An aspartate in a short loop between two strands forms the centre of this site on the target, toxin CcdB from Rhodobacterales. The binder is an antibody Fv. All structures and binding outcomes here are computed predictions, not measurements.

Target sequence: MVRQFDVYQLRSRAYVLVLRNDLLEEFPLIPVASLEPLDTPYAAIRGLQPEIELGDLRLRLAPHVLATALPSELDTHIGNVPEHRDAIVRAFDVLLAGV

Starting Fv: VH: EVQLQQSGAELVKPGASVKLSCTASGFEIILFRLHWVKQRPEQGLEWIGRIAAADGKTKYDPKFQGKATITADTSSNTAYLQLSSLTSEDTAVYYCARLWPGSYWGQGTTLTVSS VL: DIVLTQSQKFMSTSVGDRVSVTCKASQNIGNNLAWYQQKPGQSPKALIYSASTRYSGVPDRFTGSGSGTDFTLTISNVQSEDLAEYFCQQDYSSLITFGGGTKLEIK

Residues are numbered sequentially along each chain, not by an antibody scheme. In the starting model the aspartate, target Asp56, hydrogen-bonds to heavy His35 and to the backbones of heavy Arg33, Leu99 and Trp100. Two salt bridges flank it, joining heavy Arg33 to target Glu53 and heavy Asp55 to target Arg58. Heavy Leu31 and Pro101 rest on neighbouring hydrophobic patches. Each design is made from the current lead, initially this Fv, and compared with it.

## Design 1: heavy F32Y

The predicted binding call for heavy F32Y is essentially no change, so the mutation is not kept. Phe32 in CDR-H1 lies against target Asp56 and Leu57. Tyrosine preserves both contacts and adds a hydrogen bond to target Tyr15, which may only repay the cost of taking its hydroxyl out of water.

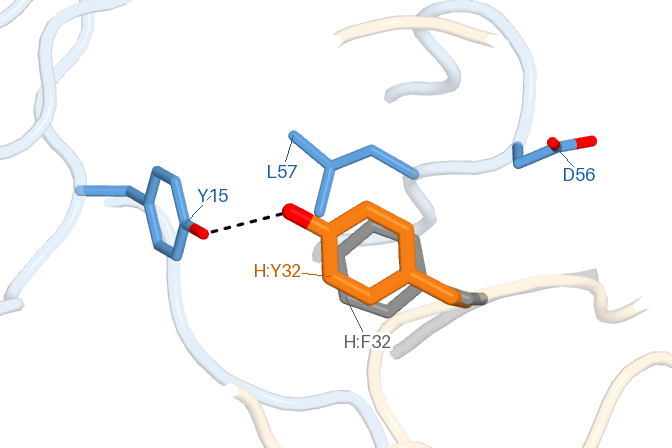
Heavy F32Y with target Tyr15, Asp56 and Leu57, showing the old side chain in gray, the new one in orange and target residues in blue. Here and below, any dashes link polar atoms that lie close in one sampled model; some don't hold up in repeat predictions, and the text doesn't count them.

## Design 2: heavy G26L, I30Y and L99E

On this prediction, heavy G26L, I30Y and L99E would make binding far weaker, and the current lead stays. Originally, the backbones of Gly26 and Leu99 hydrogen-bond to target Arg13 and Asp56 respectively, while Ile30 touches target Asp39. The variant cannot be placed reliably. A glutamate near target Asp56 could be repelled, but no mutation can be singled out.

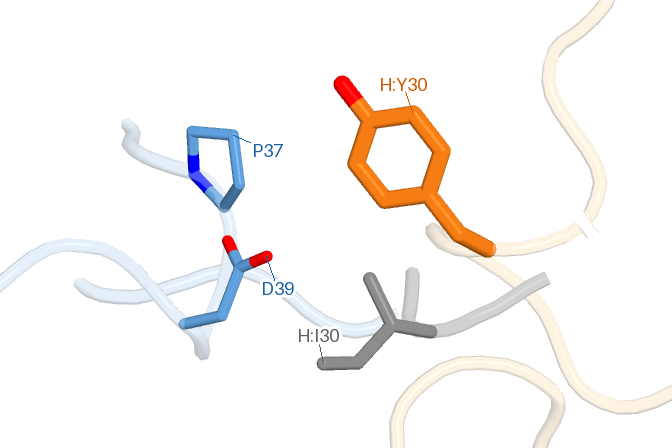
Heavy I30Y beside target Pro37 and Asp39.

## Design 3: heavy F32P, R33L and W100H

The heavy F32P, R33L and W100H variant is modelled as about as good a binder as the current lead, and is not adopted. Pro32 loses target Leu57, Leu33 replaces the salt bridge to target Glu53 with packing, and His100 touches target Ile78 instead of Leu54 and Gly55.

The Fv shifts, giving up contacts with target Arg13, Pro37 and Asp39, while heavy Arg50 takes over the Glu53 bridge. That replacement, and the surviving backbone bonds from heavy positions 33 and 100 to target Asp56, may explain the tolerance.

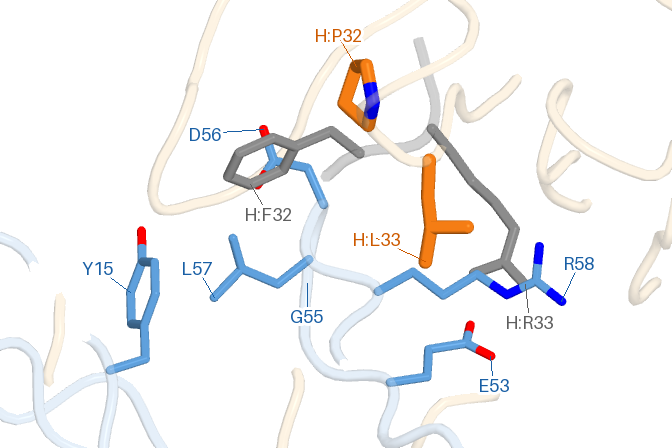
Heavy R33L and F32P with target Tyr15, Glu53 and Gly55 through Arg58.

## Design 4: heavy F27Y

What heavy F27Y produces is much tighter predicted binding, and this design becomes the current lead. Phe27 in CDR-H1 only grazes target Arg13, and Tyr27 has no persistent contact with the target. The contacts do not explain the gain, though an effect on the loop's shape is possible.

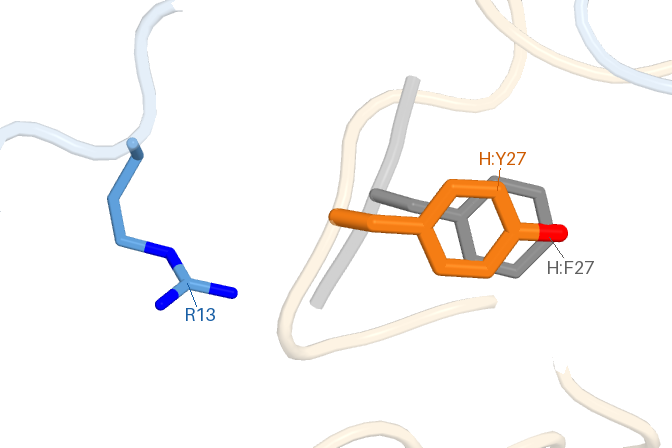
Heavy F27Y with target Arg13.

## Design 5: heavy L31R, R98D and P101L

The computed call for heavy L31R, R98D and P101L is a large loss of binding, and all are discarded. In the current lead, Leu31 touches target Pro37 and pairs backbones with Arg58. Heavy Arg98 brushes target Asp56, and heavy Pro101 nestles against target Leu54, Gly55, Leu57 and Ile78. No dependable complex emerges for the variant, so the altered charges and the larger side chain at 101 all remain possible causes.

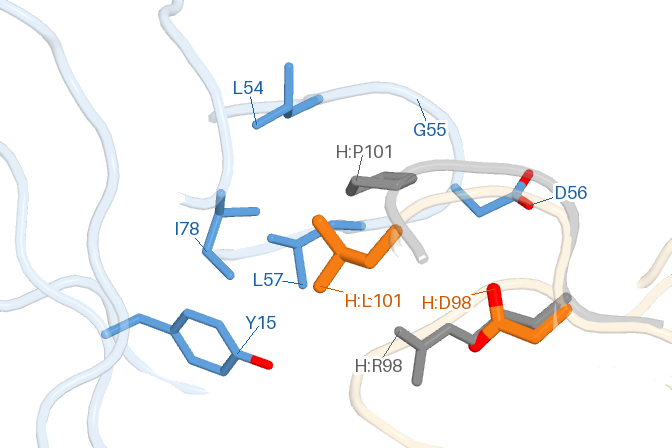
Heavy P101L and R98D laid onto the earlier design's pose, with target Tyr15, Leu54 through Leu57, and Ile78.

## Design 6: heavy P101M

Heavy P101M is predicted to make binding far weaker and is dropped. Proline fits this part of CDR-H3 against target Leu54, Gly55, Leu57 and Ile78, whereas methionine leaves the binding arrangement uncertain. Hydrophobicity alone therefore seems insufficient here.

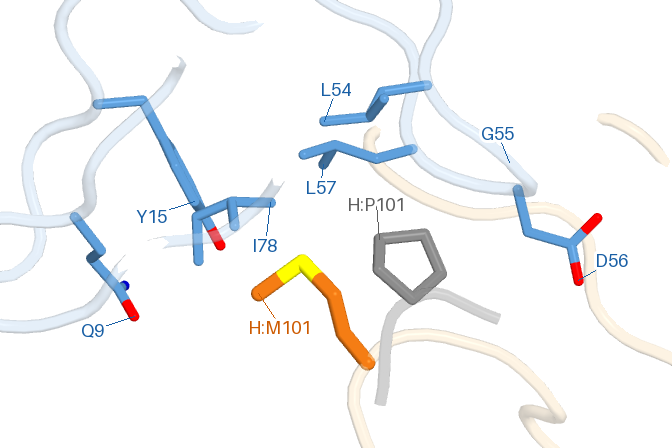
Heavy P101M with target Gln9, Tyr15, Leu54 through Leu57, and Ile78.

## Design 7: heavy P101T

The heavy P101T variant is expected to be a far worse binder than the current lead, which stands. Threonine is close to proline in size, yet it too yields no reliable placement on the hydrophobic patch. Together with methionine, this suggests that proline's ring shape or backbone restraint is what matters.

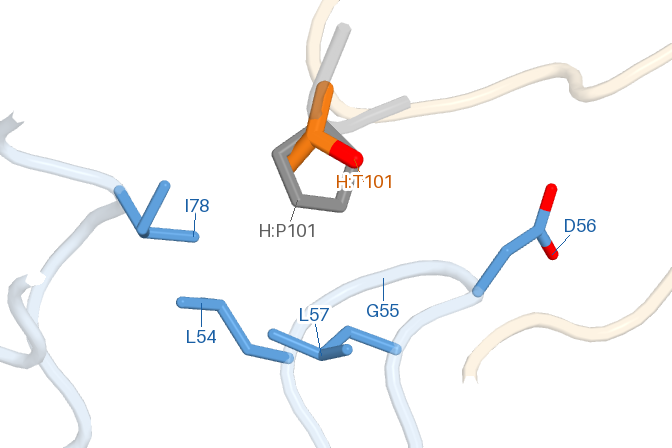
Heavy P101T with target Leu54 through Leu57 and Ile78.

## Design 8: heavy R98N

Heavy R98N produces much weaker modelled binding and is not kept. Arg98, at the base of CDR-H3, hardly reaches target Asp56, while Asn98 hydrogen-bonds to it, so the direct contacts do not account for the loss. Arginine may support the loop or supply favorable positive charge near the aspartate.

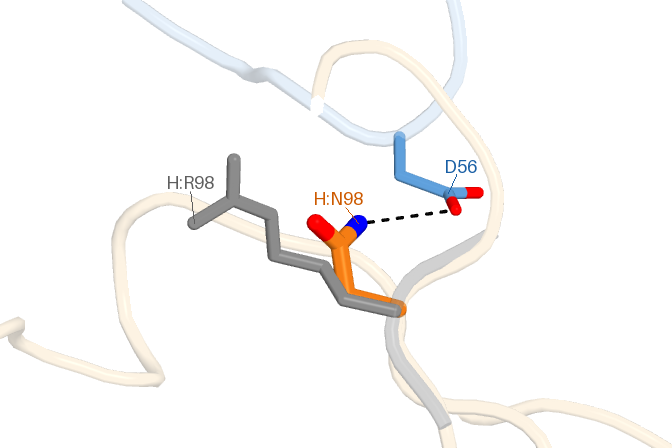
Heavy R98N beside target Asp56.

## Design 9: heavy R33K and W100T, light N31D

The predicted call for heavy R33K and W100T with light N31D is a loss, leaving the current lead in place. Lys33 keeps the salt bridge to target Glu53 but lacks arginine's hydrogen bond to the Gly55 backbone. Heavy Thr100 retains the backbone bonds to target Asp56 without covering Leu54 and Gly55, and heavy Pro101 also loses Gly55. Light position 31 has no stable target contact in either form. A looser grip around target Gly55 is a plausible cause, though the mutations are not separated.

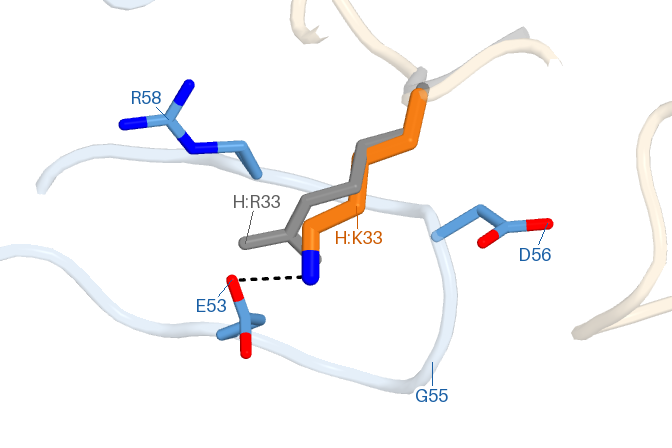
Heavy R33K with target Glu53, Gly55, Asp56 and Arg58.

## Design 10: heavy R33K, D55R and W100F

On this prediction, heavy R33K, D55R and W100F would weaken binding greatly, so none carries forward. Phe100 preserves tryptophan's contacts, while heavy Lys33 and Pro101 again lose target Gly55. In CDR-H2, Arg55 gives up aspartate's salt bridge to target Arg58 and gains one to Glu51, but sits near target Arg58 and Arg60. Repulsion from these arginines may contribute to the combined loss.

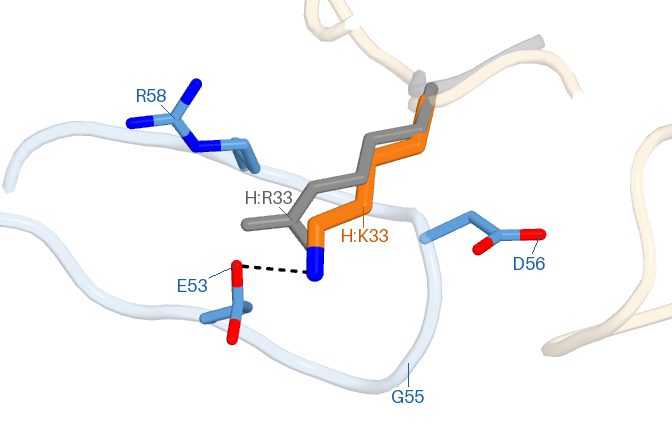
Heavy R33K beside target Glu53, Gly55, Asp56 and Arg58.

## Design 11: heavy L31F

The heavy L31F variant is computed to be a worse binder than the current lead and is set aside. Leu31, which at the start also reaches target Tyr15 and Leu59, packs only against Pro37 in the current lead. Phenylalanine touches all three and keeps the backbone bond to target Arg58. The wider contact does not help, perhaps because the ring is awkward to accommodate.

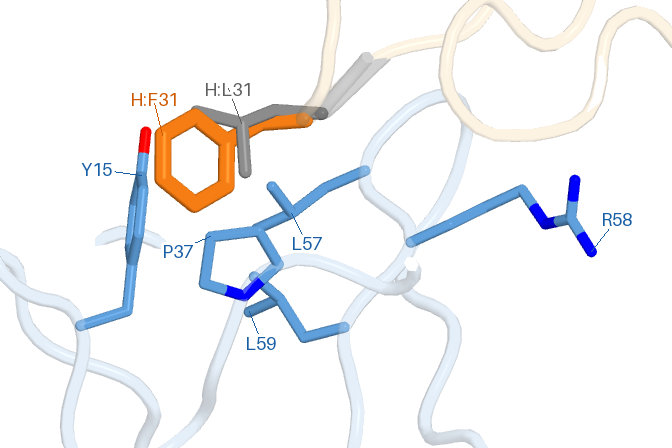
Heavy L31F with target Tyr15, Pro37 and Leu57 through Leu59.

## Design 12: heavy L31T

What heavy L31T produces is tighter predicted binding, making this design the current lead. Threonine exchanges target Pro37 for Tyr15 and Leu59 and maintains the backbone bond to Arg58. Its small, beta-branched side chain may suit a residue that pairs with a target strand.

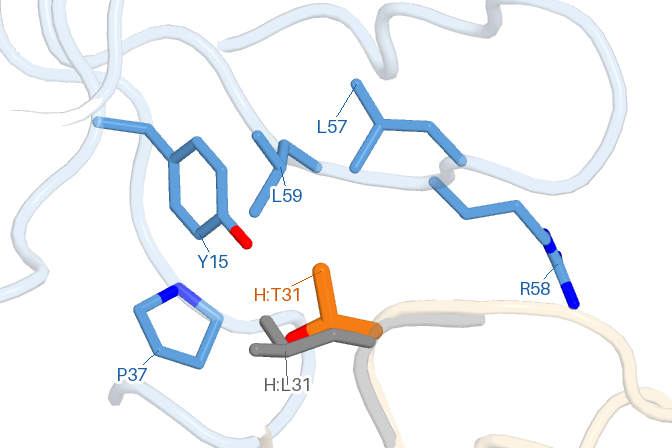
Heavy L31T with target Tyr15, Pro37 and Leu57 through Leu59.

## Design 13: heavy G26Y, F32Y and A52G

The modelled binding call for heavy G26Y, F32Y and A52G is a gain, and all three enter the current lead. Tyr26 lies against target Arg13, which glycine only skims by this stage. Heavy Tyr32 adds packing and a hydrogen bond to target Tyr15 as heavy Thr31 loses that contact, and heavy Gly52 surrenders most of alanine's contact with target Arg58. Aromatic rings often pair well with arginine, but the credit cannot be assigned; F32Y alone is neutral in the starting Fv.

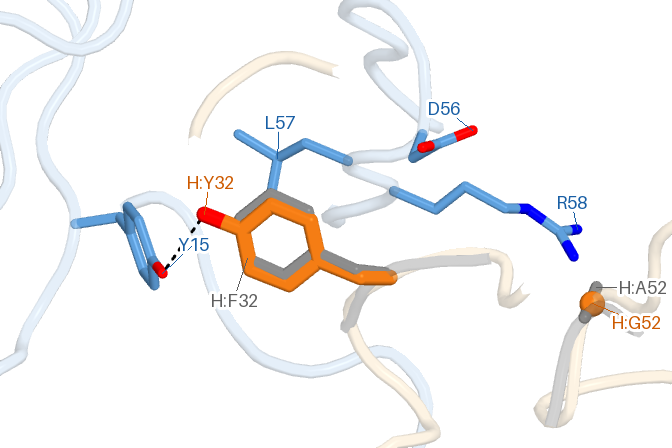
Heavy F32Y and A52G with target Tyr15, Asp56, Leu57 and Arg58.

## Design 14: heavy T31Y

Heavy T31Y is expected to make binding weaker, so threonine stays. Tyrosine retains target Leu59 and the Arg58 backbone bond, and adds Tyr15 and Pro37. However, heavy Tyr32 stops packing against target Tyr15, and heavy Pro101 loses target Gly55 and Leu57. As with phenylalanine, a ring here seems too bulky, in this case possibly displacing other contacts.

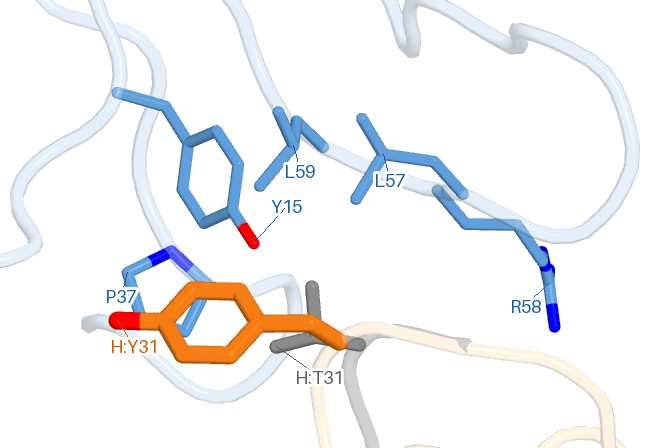
Heavy T31Y with target Tyr15, Pro37 and Leu57 through Leu59.

## Design 15: heavy T31L

The heavy T31L variant is predicted to bind about as well as the current lead, which is retained. Leucine trades target Leu59 for Pro37 and keeps the Arg58 backbone bond, while heavy Tyr32 loses its packing against target Tyr15. Threonine's earlier advantage over leucine thus appears to depend on the surrounding residues.

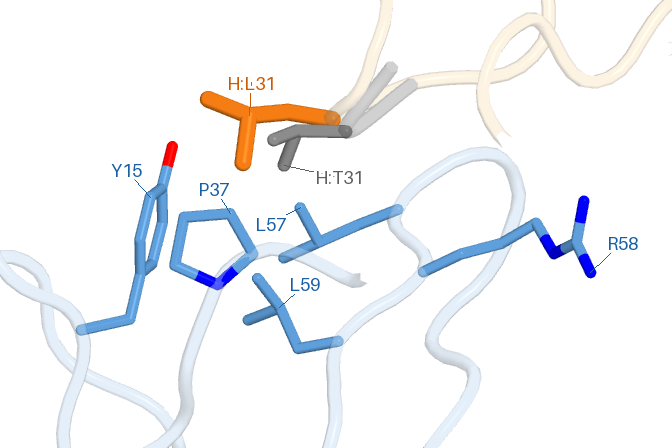
Heavy T31L with target Tyr15, Pro37 and Leu57 through Leu59.

## What the predictions favor

Design 13 is the best overall, with far stronger predicted binding than the starting Fv. It carries heavy G26Y, F27Y, L31T, F32Y and A52G.

Final Fv: VH: EVQLQQSGAELVKPGASVKLSCTASYYEIITYRLHWVKQRPEQGLEWIGRIGAADGKTKYDPKFQGKATITADTSSNTAYLQLSSLTSEDTAVYYCARLWPGSYWGQGTTLTVSS VL: DIVLTQSQKFMSTSVGDRVSVTCKASQNIGNNLAWYQQKPGQSPKALIYSASTRYSGVPDRFTGSGSGTDFTLTISNVQSEDLAEYFCQQDYSSLITFGGGTKLEIK

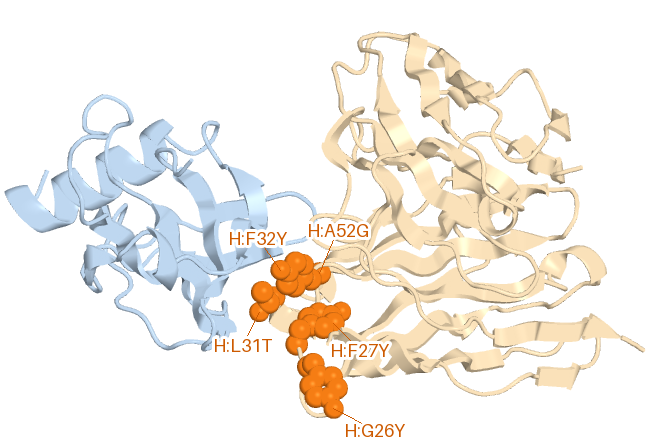
The final complex, with the target in pale blue, the binder in pale orange and side chains that differ from the start as orange spheres.

The predictions favor a heavy chain that surrounds target Asp56 with His35 and the backbones of positions 33, 99 and 100. Beside this core they favor proline at heavy 101 against target Leu54, Leu57 and Ile78, and arginine at heavy 98 despite its minimal contact. The best design also keeps an aromatic residue at heavy 100 and matches charges, with heavy Arg33 facing target Glu53 and heavy Asp55 facing target Arg58, although these positions are varied only in combination.

In CDR-H1, tyrosine is strongly favored at 27 for reasons the contacts leave open, and threonine or leucine suits 31. Tyrosines at heavy 26 and 32, against target Arg13 and Tyr15, are favored as a set with heavy Gly52. The predictions argue against aromatic rings at heavy 31, against replacing heavy Pro101 or Arg98 and, less certainly, against positive charge at heavy 55.